The binder covers an exposed strand of a bacterial VOC domain-containing protein, along with the loop that follows it and a few neighboring side chains. The surface mixes acidic and basic residues with a valine, a histidine and a tyrosine.

Target sequence: MKPRVDHIHITVEDLGRAEKFYDRLLPLLGFDTKLKETDRVPAHEYKIIEYHHNLISIGLVNQRKAYSREKPNRRKAGVLHHLAFHAENREEVDAVYEEVRKLPTEIIHKPQYYPDYCPDYYAFFFKDSEGIEYEITSFDRDRYFPA

Starting binder, a 66-residue minibinder: MVIELIIRLSNGRVFRVEFYFVDGEVVGVSSEALNADPDDDEDEVERDLYKAKRVARRIVEELLAQ

Folding the sequences together gives this model.
């Protein structure tokens, strides 16, 4: 089997706030907002907003009121610590950074090399409106992890 | 333009599915489970919601192909 992530669903603190942020973020990563889907099951206090790309889908799910006093914490078991998207090259990392920094985001690290990971690893890191950490990275993956 | 369909699955669950159009192209889809019960299995209802969307999309595609 050749493992490829098909989709990720993420429960967020404030779905309305997240939708505003992701409507701006995901097109920068090649998602097509014309493919956006919104689904609700009111009896289960459930709403999802799905964003689609040719290679992957991302869904945003509301938290339920029963858990609304819990603050997001990337260090808790079972939570998403961070998610990385692979860019074609260093120039794409920089281009995406210049657009992402215009969003109401927290830039954790500006684009730079991380030679302790591997010699050509180039990345930047940011947090979304919900406190979820993202990374945009470029490196020659096949060189280090050949098929 | 909006096309709204009410889909009843064979198990009796009912869903509303809406397709939003601009210039003849779909620009969004939304759906809602209309008669789910709080005690229904959540994963089962979510799977049925996607089934209802597939049924609705097929109907819309046939209507637009005429």
């Amino acid at each position: 089997m050749k493992p490829r992530v098909d989709h990720i669903h993420i429960t967020v603190e404030d779905l309305g706030r997240a939708e505003k942020f992701y409507d701006r973020l995901l097109p920068l990563l090649g998602f097509d907002t014309k493919l956006k889907e919104t689904d609700r099951v009111p009896a289960h206090e459930y709403k999802i907003i799905e964003y689609h790309h040719n290679l992957i889908s991302i869904g945003l799910v509301n938290q339920r009121k029963a858990y609304s006093r819990e603050k997001p914490n990337r260090r808790k078991a079972g939570v998403l610590h961070h998610l990385a998207f692979h860019a074609e090259n260093r120039e794409e990392v920089d281009a995406v950074y210049e657009e992402v920094r215009k969003l109401p985001t927290e830039i954790i690290h500006k684009p730079q090399y991380y030679p302790d990971y591997c010699p050509d690893y180039y990345a930047f890191f940011f947090k979304d409106s919900e406190g979820i950490e993202y990374e945009i990275t470029s490196f020659d993956r096949d060189r280090y992890f050949p098929a | 333009m909006v096309i709204e369909l009410i889909i009843r699955l064979s198990n009796g669950r009912v869903f509303r599915v809406e397709f939003y159009f601009v210039d003849g192209e779909v620009v969004g889809v939304s759906s809602e489970a209309l008669n789910a019960d709080p005690d229904d299995d959540e994963d089962e209802v979510e799977r049925d919601l996607y089934k209802a969307k597939r049924v609705a999309r097929r109907i819309v595609e046939e209507l637009l192909a005429q």

The binder's third strand pairs with the target through backbone hydrogen bonds to Lys36, Thr38 and Arg40. A binder loop reaches the target's His44, and the binder's helix lies across the target's Glu37, Asp39, Val41 and Tyr46. Every structure and binding effect described here is a computational prediction, not a measurement.

Substitutions are always in the binder. Each mutant is compared with the parent, the best design so far.

In the starting design, Asp41 in the loop grazes the target's His44, and Glu46 in the helix packs against the target's Tyr46. What happens when D41E lengthens one acid and E46D shortens the other?

Result: The mutant ranks worse and is set aside. Glu41 still only grazes the histidine, while Asp46 barely reaches the target's Tyr46 and Val41. The shorter side chain may be unable to cover the ring.

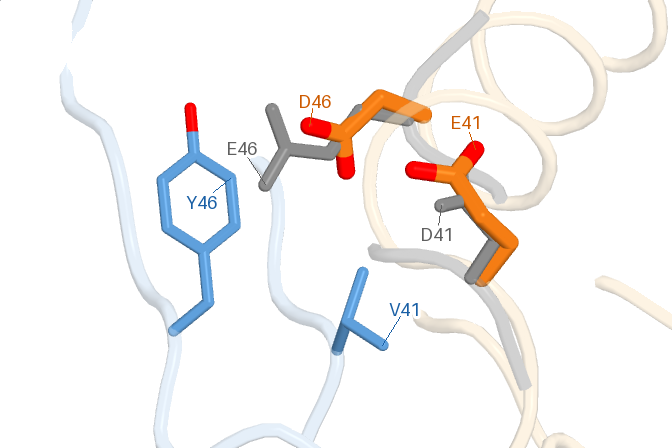
E46D and D41E with the target's Val41 and Tyr46; in close-ups, old side chains are gray, new ones orange and target residues blue. The close-ups each come from a single predicted structure, whose polar contacts are dashed; only those that persist from model to model count as bonds in the text.

E46Q removes the charge from the residue on the target's Tyr46. Y50K replaces a helix tyrosine that packs against the target's Glu50 and hydrogen bonds to it. How does the pair fare?

Result: It is predicted to be beneficial and becomes the parent. Gln46 keeps the tyrosine packing, but Lys50 has no steady contact, and the binder's Lys53 loses its salt bridge to the target's Glu50. The contacts do not explain the gain; a less negative helix may suit the acidic patch opposite.

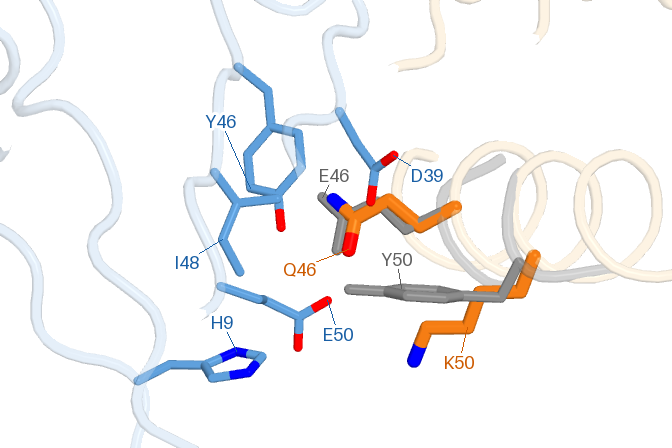
Y50K and E46Q, with target residues including Asp39, Tyr46 and Glu50.

The binder's Asp37 makes a backbone hydrogen bond to the target's His44, and Leu49 packs against the target's Asp39. What follows from D37K with L49I?

Result: This is a better predicted binder, so the parent now carries E46Q, Y50K, D37K and L49I. Both contacts persist. The charge reversal or the shape of isoleucine could be responsible, but the mutant cannot separate them.

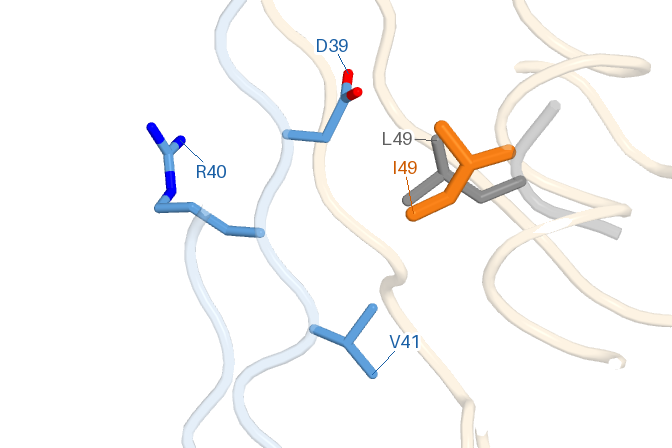
L49I beside the target's Asp39, Arg40 and Val41.

Glu25, on the third strand, has no steady contact in this parent, while Ile49 rests on the target's Asp39. What do E25D and I49K do?

Result: They are expected to reduce affinity, and the parent stays. Asp25 makes no steady contact. Lys49 adds a salt bridge to the target's Asp39, and the binder's Val29 gains packing on the target's Glu37. The new ion pair may not repay the cost of partly burying a charge.

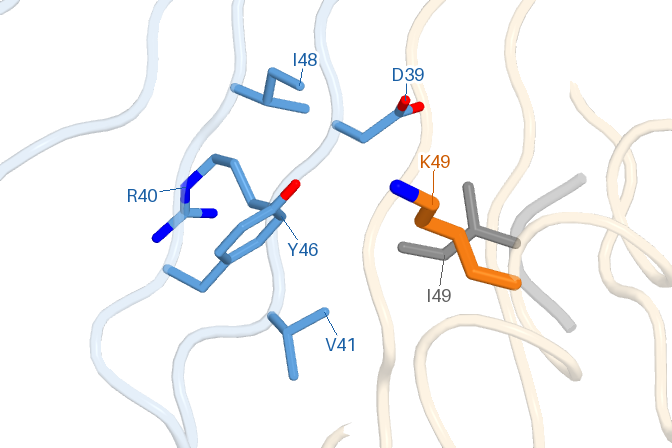
I49K with target residues including Asp39, Val41 and Tyr46.

Ser30 packs against the target's Thr38. Ala33 bonds to the backbone of the target's Arg40 and packs against its Val41. How do S30E and A33S compare with the parent?

Result: The pair is predicted to be neutral and is not kept. Ser33 preserves both interactions, probably because it is nearly as small as alanine. Glu30 only brushes the threonine, and the binder's Lys50 gains a salt bridge to the target's Glu50.

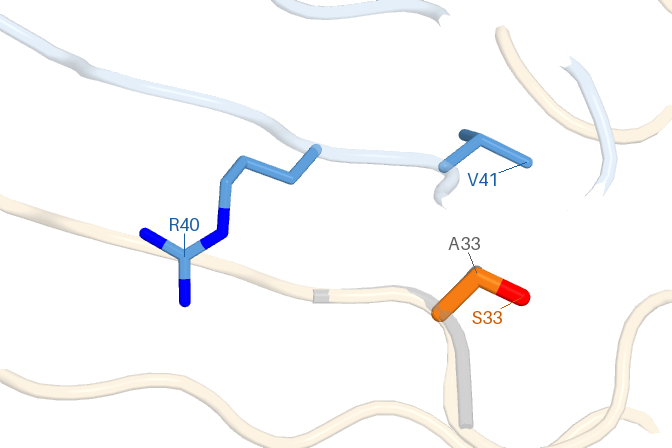
A33S next to the target's Arg40 and Val41.

Ser31 pairs with the backbone of the target's Thr38 and Arg40 and also hydrogen bonds to its Asp39. What if S31A removes the hydroxyl while S30E again replaces the serine on Thr38?

Result: The ranking is about the same, so the parent stays. Ala31 keeps the backbone pairing but loses the bond to Asp39, and Glu30 barely meets Thr38. New salt bridges may compensate: the binder's Lys50 reaches the target's Asp39 and Glu50, and Lys53 also reaches Glu50.

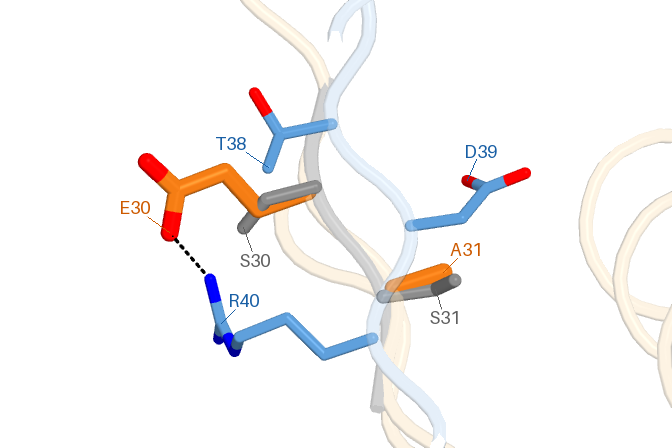
S31A and S30E opposite the target's Thr38, Asp39 and Arg40.

Neither the binder's Asp39, in the loop, nor its Glu62, in the helix, has a steady target contact. What is the effect of D39E with E62A?

Result: Affinity is expected to be essentially unchanged, and neither is adopted. The new residues also stay clear of the target, which probably explains the tolerance.

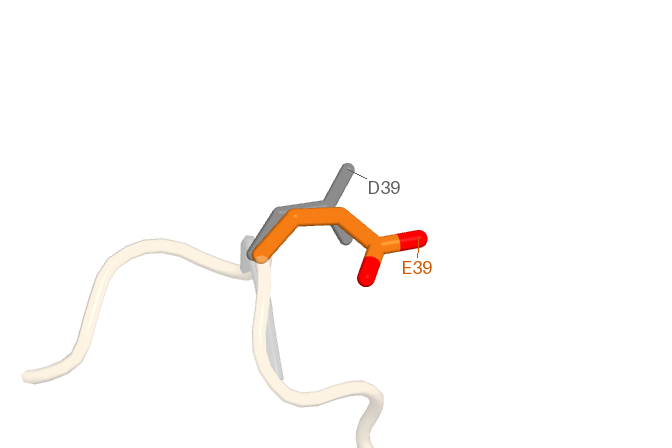
D39E, with no target residue close enough to be drawn.

Glu18, on the second strand, makes no steady contact, whereas Ser30 sits against the target's Thr38. Where does E18D with S30E rank?

Result: It ranks about level with the parent, which is retained. Asp18 stays out of the interface and Glu30 makes only glancing contact. Since S30E appears neutral with different partners, the serine's packing seems to contribute little.

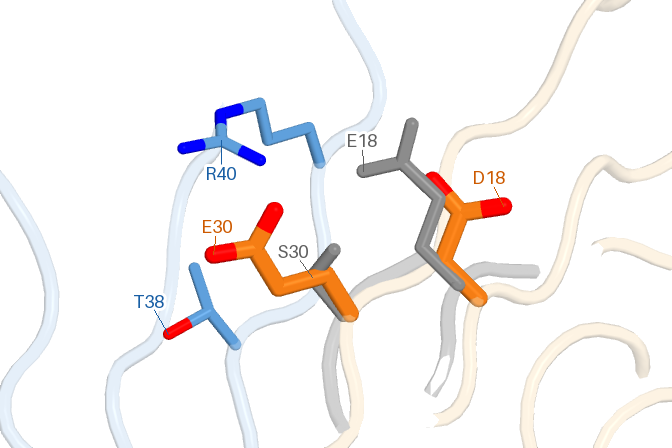
S30E and E18D, with the target's Thr38 and Arg40.

Gln46 packs against the target's Tyr46. Lys53, further along the helix, forms salt bridges with the target's Glu37 and Asp39 and packs on the latter. What comes of Q46S with K53R?

Result: The mutant is a poorer predicted binder and is dropped. Arg53 keeps both bridges but packs on Glu37 instead, and Ser46 scarcely reaches the tyrosine. On the binder's strand, Ser30 loses its packing and Ser31 its bond to the target's Asp39. Either the short serine or the bulkier arginine could be unsettling the fit.

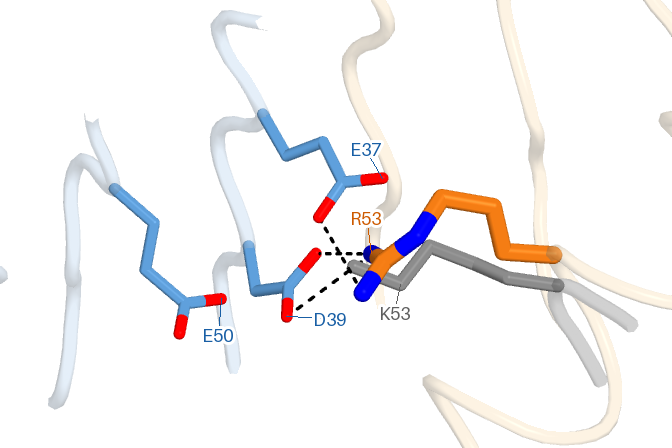
K53R with the target's Glu37, Asp39 and Glu50.

Lys37 bonds through its backbone to the target's His44, and Gln46 lies on the target's Tyr46. What happens when K37D and Q46E restore the original acids?

Result: The reversal is predicted to be deleterious and is discarded. Both contacts survive, and the binder's Pro38 even gains packing on the target's Ala43. This suggests that added negative charge is the problem, though either position could be responsible.

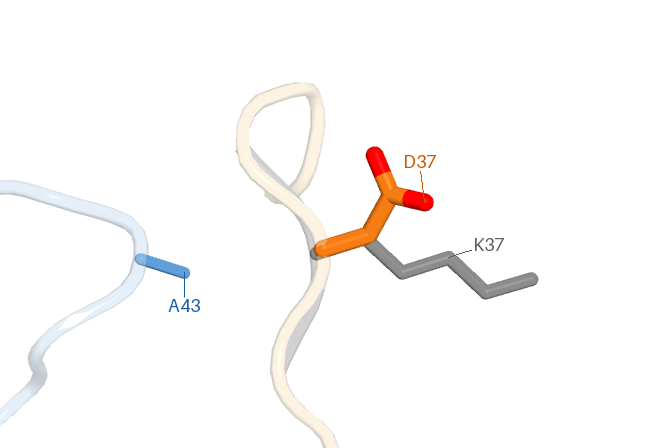
K37D near the target's Ala43.

S30N alters the serine on the target's Thr38, and A33E alters the alanine that pairs with the target's Arg40 and touches its Val41. How does this mutant do?

Result: It ranks worse, leaving the parent in place. Asn30 barely contacts the threonine, while Glu33 keeps the alanine's interactions. Given the earlier tolerance at position 30, a long, charged side chain beside the valine is the likelier cause.

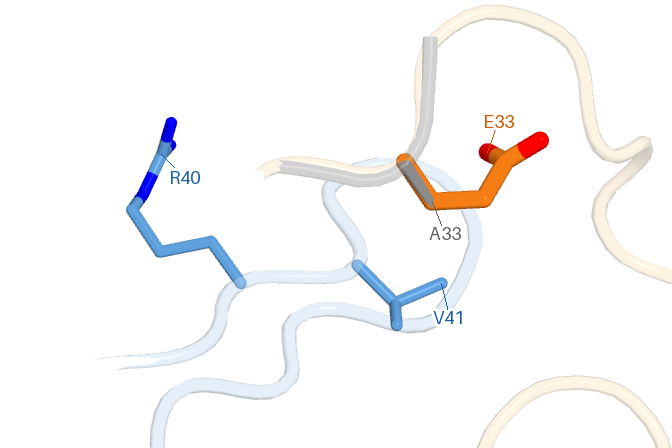
A33E beside the target's Arg40 and Val41.

K37V and Q46M put hydrophobic side chains at the positions that contact the target's His44 and Tyr46, respectively. What is the effect?

Result: The pair is expected to reduce affinity sharply and is rejected. Met46 still packs on the tyrosine, but Val37 loses the backbone bond, and the binder's Val45 no longer packs on the target's His44. A branched valine may reshape the loop and loosen its hold on the histidine.

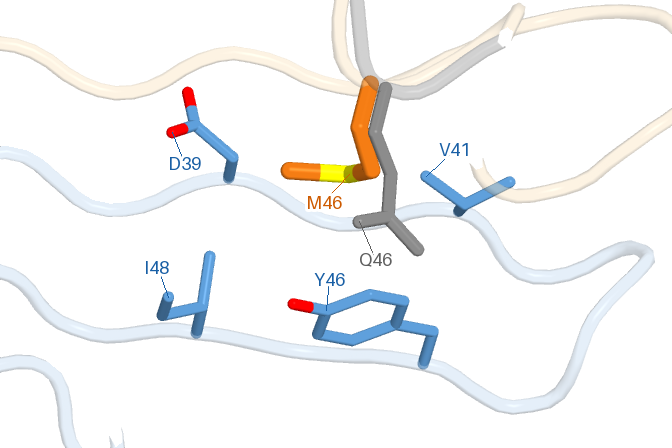
Q46M with target residues including Val41, Tyr46 and Ile48.

Glu42, in the helix, packs on the target's His44 and forms a salt bridge with its Arg64. Lys53 bridges the target's Glu37 and Asp39. How do E42A and K53L fare?

Result: The mutant ranks far worse and is not kept. Ala42 only grazes the histidine, and Leu53 merely packs on Glu37. The binder's Lys50 now pairs with the target's Glu37, Asp39 and Glu50, but apparently cannot make up for the lost bridges.

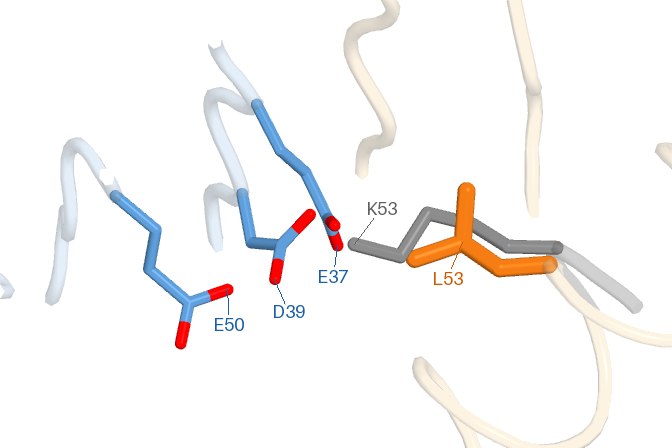
K53L facing the target's Glu37, Asp39 and Glu50.

A33F puts a ring at the strand position against the target's Arg40 and Val41. K53Y puts another in place of the lysine bridging the target's Glu37 and Asp39. What does the prediction show?

Result: This is a much poorer predicted binder, and the parent stands. The complex cannot be modelled with confidence, so no new contacts can be assigned. Crowding at 33 and lost charge at 53 are both plausible causes.

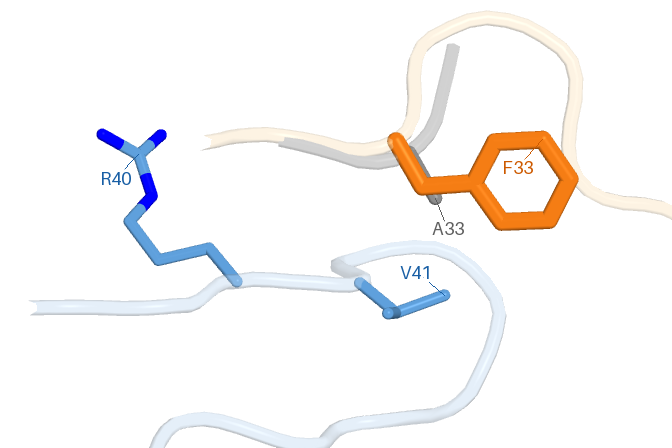
A33F with the target's Arg40 and Val41.

Ala36, in the loop, lightly touches the target's Val41 and Ala43, while Glu42 engages the target's His44 and Arg64. What follows from A36Q with E42H?

Result: They are predicted to be strongly deleterious and are set aside. Gln36 packs on both of the alanine's neighbors. His42 hydrogen bonds to the target's His44 and packs on it and Tyr46, but the Arg64 bridge is gone. That ion pair may be worth more than the added packing.

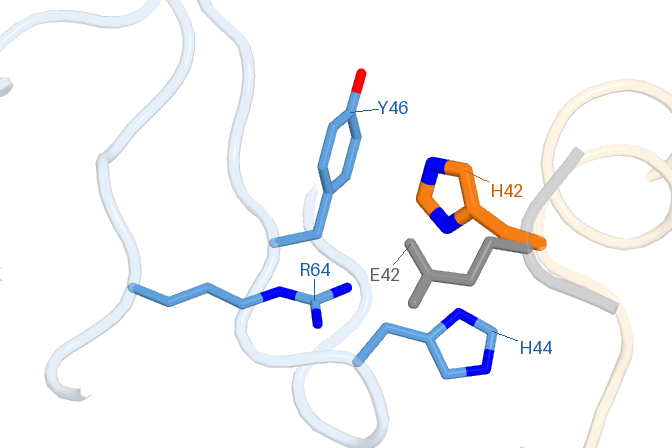
E42H among the target's His44, Tyr46 and Arg64.

Val26 brushes the target's Lys34, and Ser31, in the paired strand, hydrogen bonds to the target's Asp39. Where do V26I and S31D rank?

Result: They rank far worse, and neither is carried forward. Ile26 makes the same faint contact. Asp31 keeps the backbone pairing but sits close to the target's Asp39, and the binder's Ser30 loses its packing. Repulsion between the acids is the likely cause, despite new bridges from the binder's Lys50 to the target's Asp39 and Glu50.

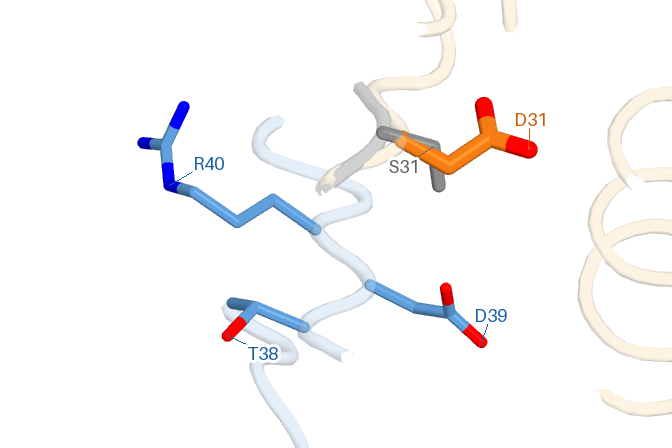
S31D opposite the target's Thr38, Asp39 and Arg40.

Ala33 and the helix residue Val45 both pack against the target's Val41, with Ala33 also bonding to the target's Arg40 and Val45 touching its His44. What do A33D and V45W do here?

Result: They are expected to reduce affinity greatly, so the parent remains. No reliable binding arrangement emerges. A charge and a bulky ring may simply not fit around the target's valine.

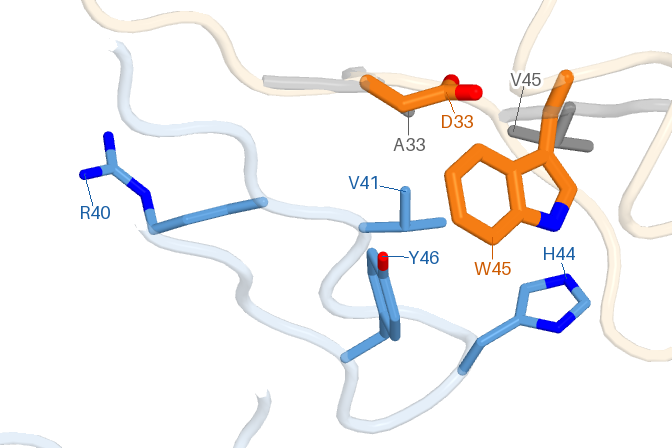
A33D and V45W with the target's Arg40, Val41, His44 and Tyr46.

A33I adds a branched side chain where the binder pairs with the target's Arg40 and touches its Val41. I49R replaces the isoleucine lying on the target's Asp39. How does the combination compare?

Result: It is a far poorer predicted binder and is dropped. Ile33 packs on the valine but loses the backbone bond, perhaps because its bulk pushes the strands apart. Arg49 forms a salt bridge with Asp39, which, as with lysine, brings no net gain in this pairing.

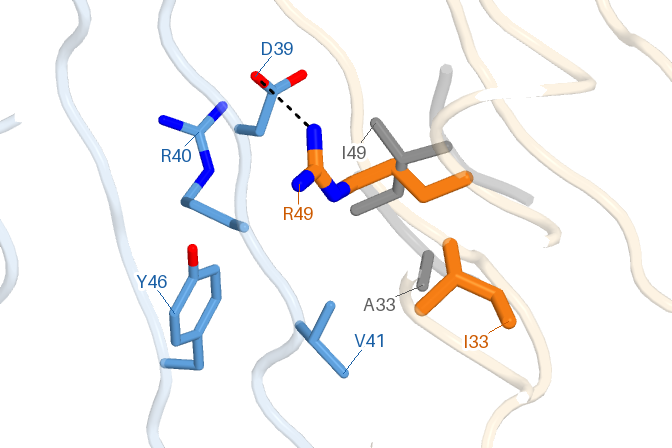
A33I and I49R with the target's Asp39, Arg40, Val41 and Tyr46.

A33M lengthens the side chain beside the target's Arg40 and Val41, and E42Q neutralizes the glutamate that meets the target's His44 and Arg64. What is the outcome?

Result: The mutant ranks far worse and is discarded. Met33 retains the alanine's contacts, and Gln42 still packs on the histidine but has no bridge to Arg64. That loss recurs in every position 42 mutant, making it a likely cause, although methionine's size may contribute.

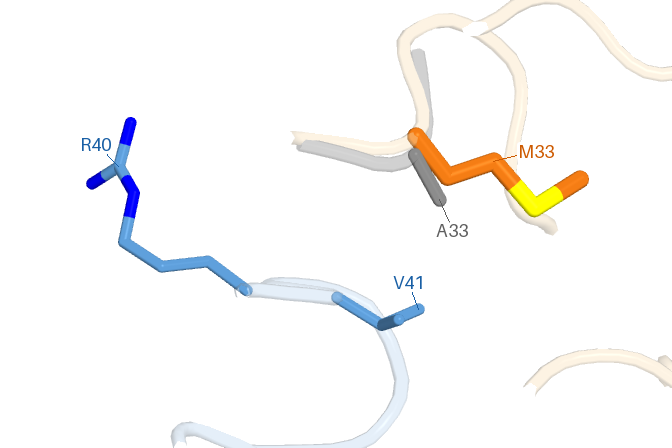
A33M against the target's Arg40 and Val41.

The best design overall carries D37K, E46Q, L49I and Y50K. It ranks far better than the starting binder, and its interface is predicted with confidence.

Final sequence: MVIELIIRLSNGRVFRVEFYFVDGEVVGVSSEALNAKPDDDEDEVQRDIKKAKRVARRIVEELLAQ

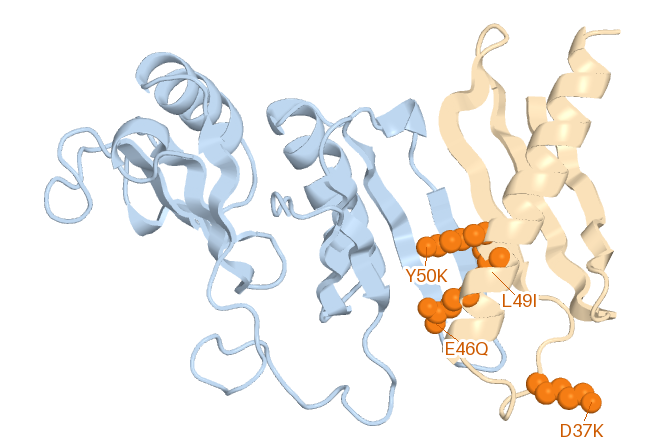
The whole final complex, with the target pale blue, the binder pale orange and side chains that differ from the start as orange spheres.

Against this target, the predictions favor a strand whose residues 29, 31 and 33 pair with the backbone of the target's Lys36, Thr38 and Arg40, with Glu32 bridging to that arginine. Position 33 does best as alanine or serine and position 31 as serine or alanine, while position 30 is more forgiving. In the loop, the backbone at 37 and 40 holds the target's His44, and lysine at 37 is part of the favored combination.

On the helix, they favor Glu42 for the target's Arg64, a compact Val45 against its Val41 and His44, and Lys53 for its Glu37 and Asp39. Position 46 seems to need a polar side chain long enough to lie on the target's Tyr46, preferably glutamine. Isoleucine at 49 and lysine at 50 complete the set.

The predictions disfavor an acid at 31, bulk or charge at 33, valine at 37, a positive charge at 49, and removal of the charges at 42 and 53. Because the substitutions came in pairs, each preference is an inference, and an extra contact alone is no guarantee of better predicted binding.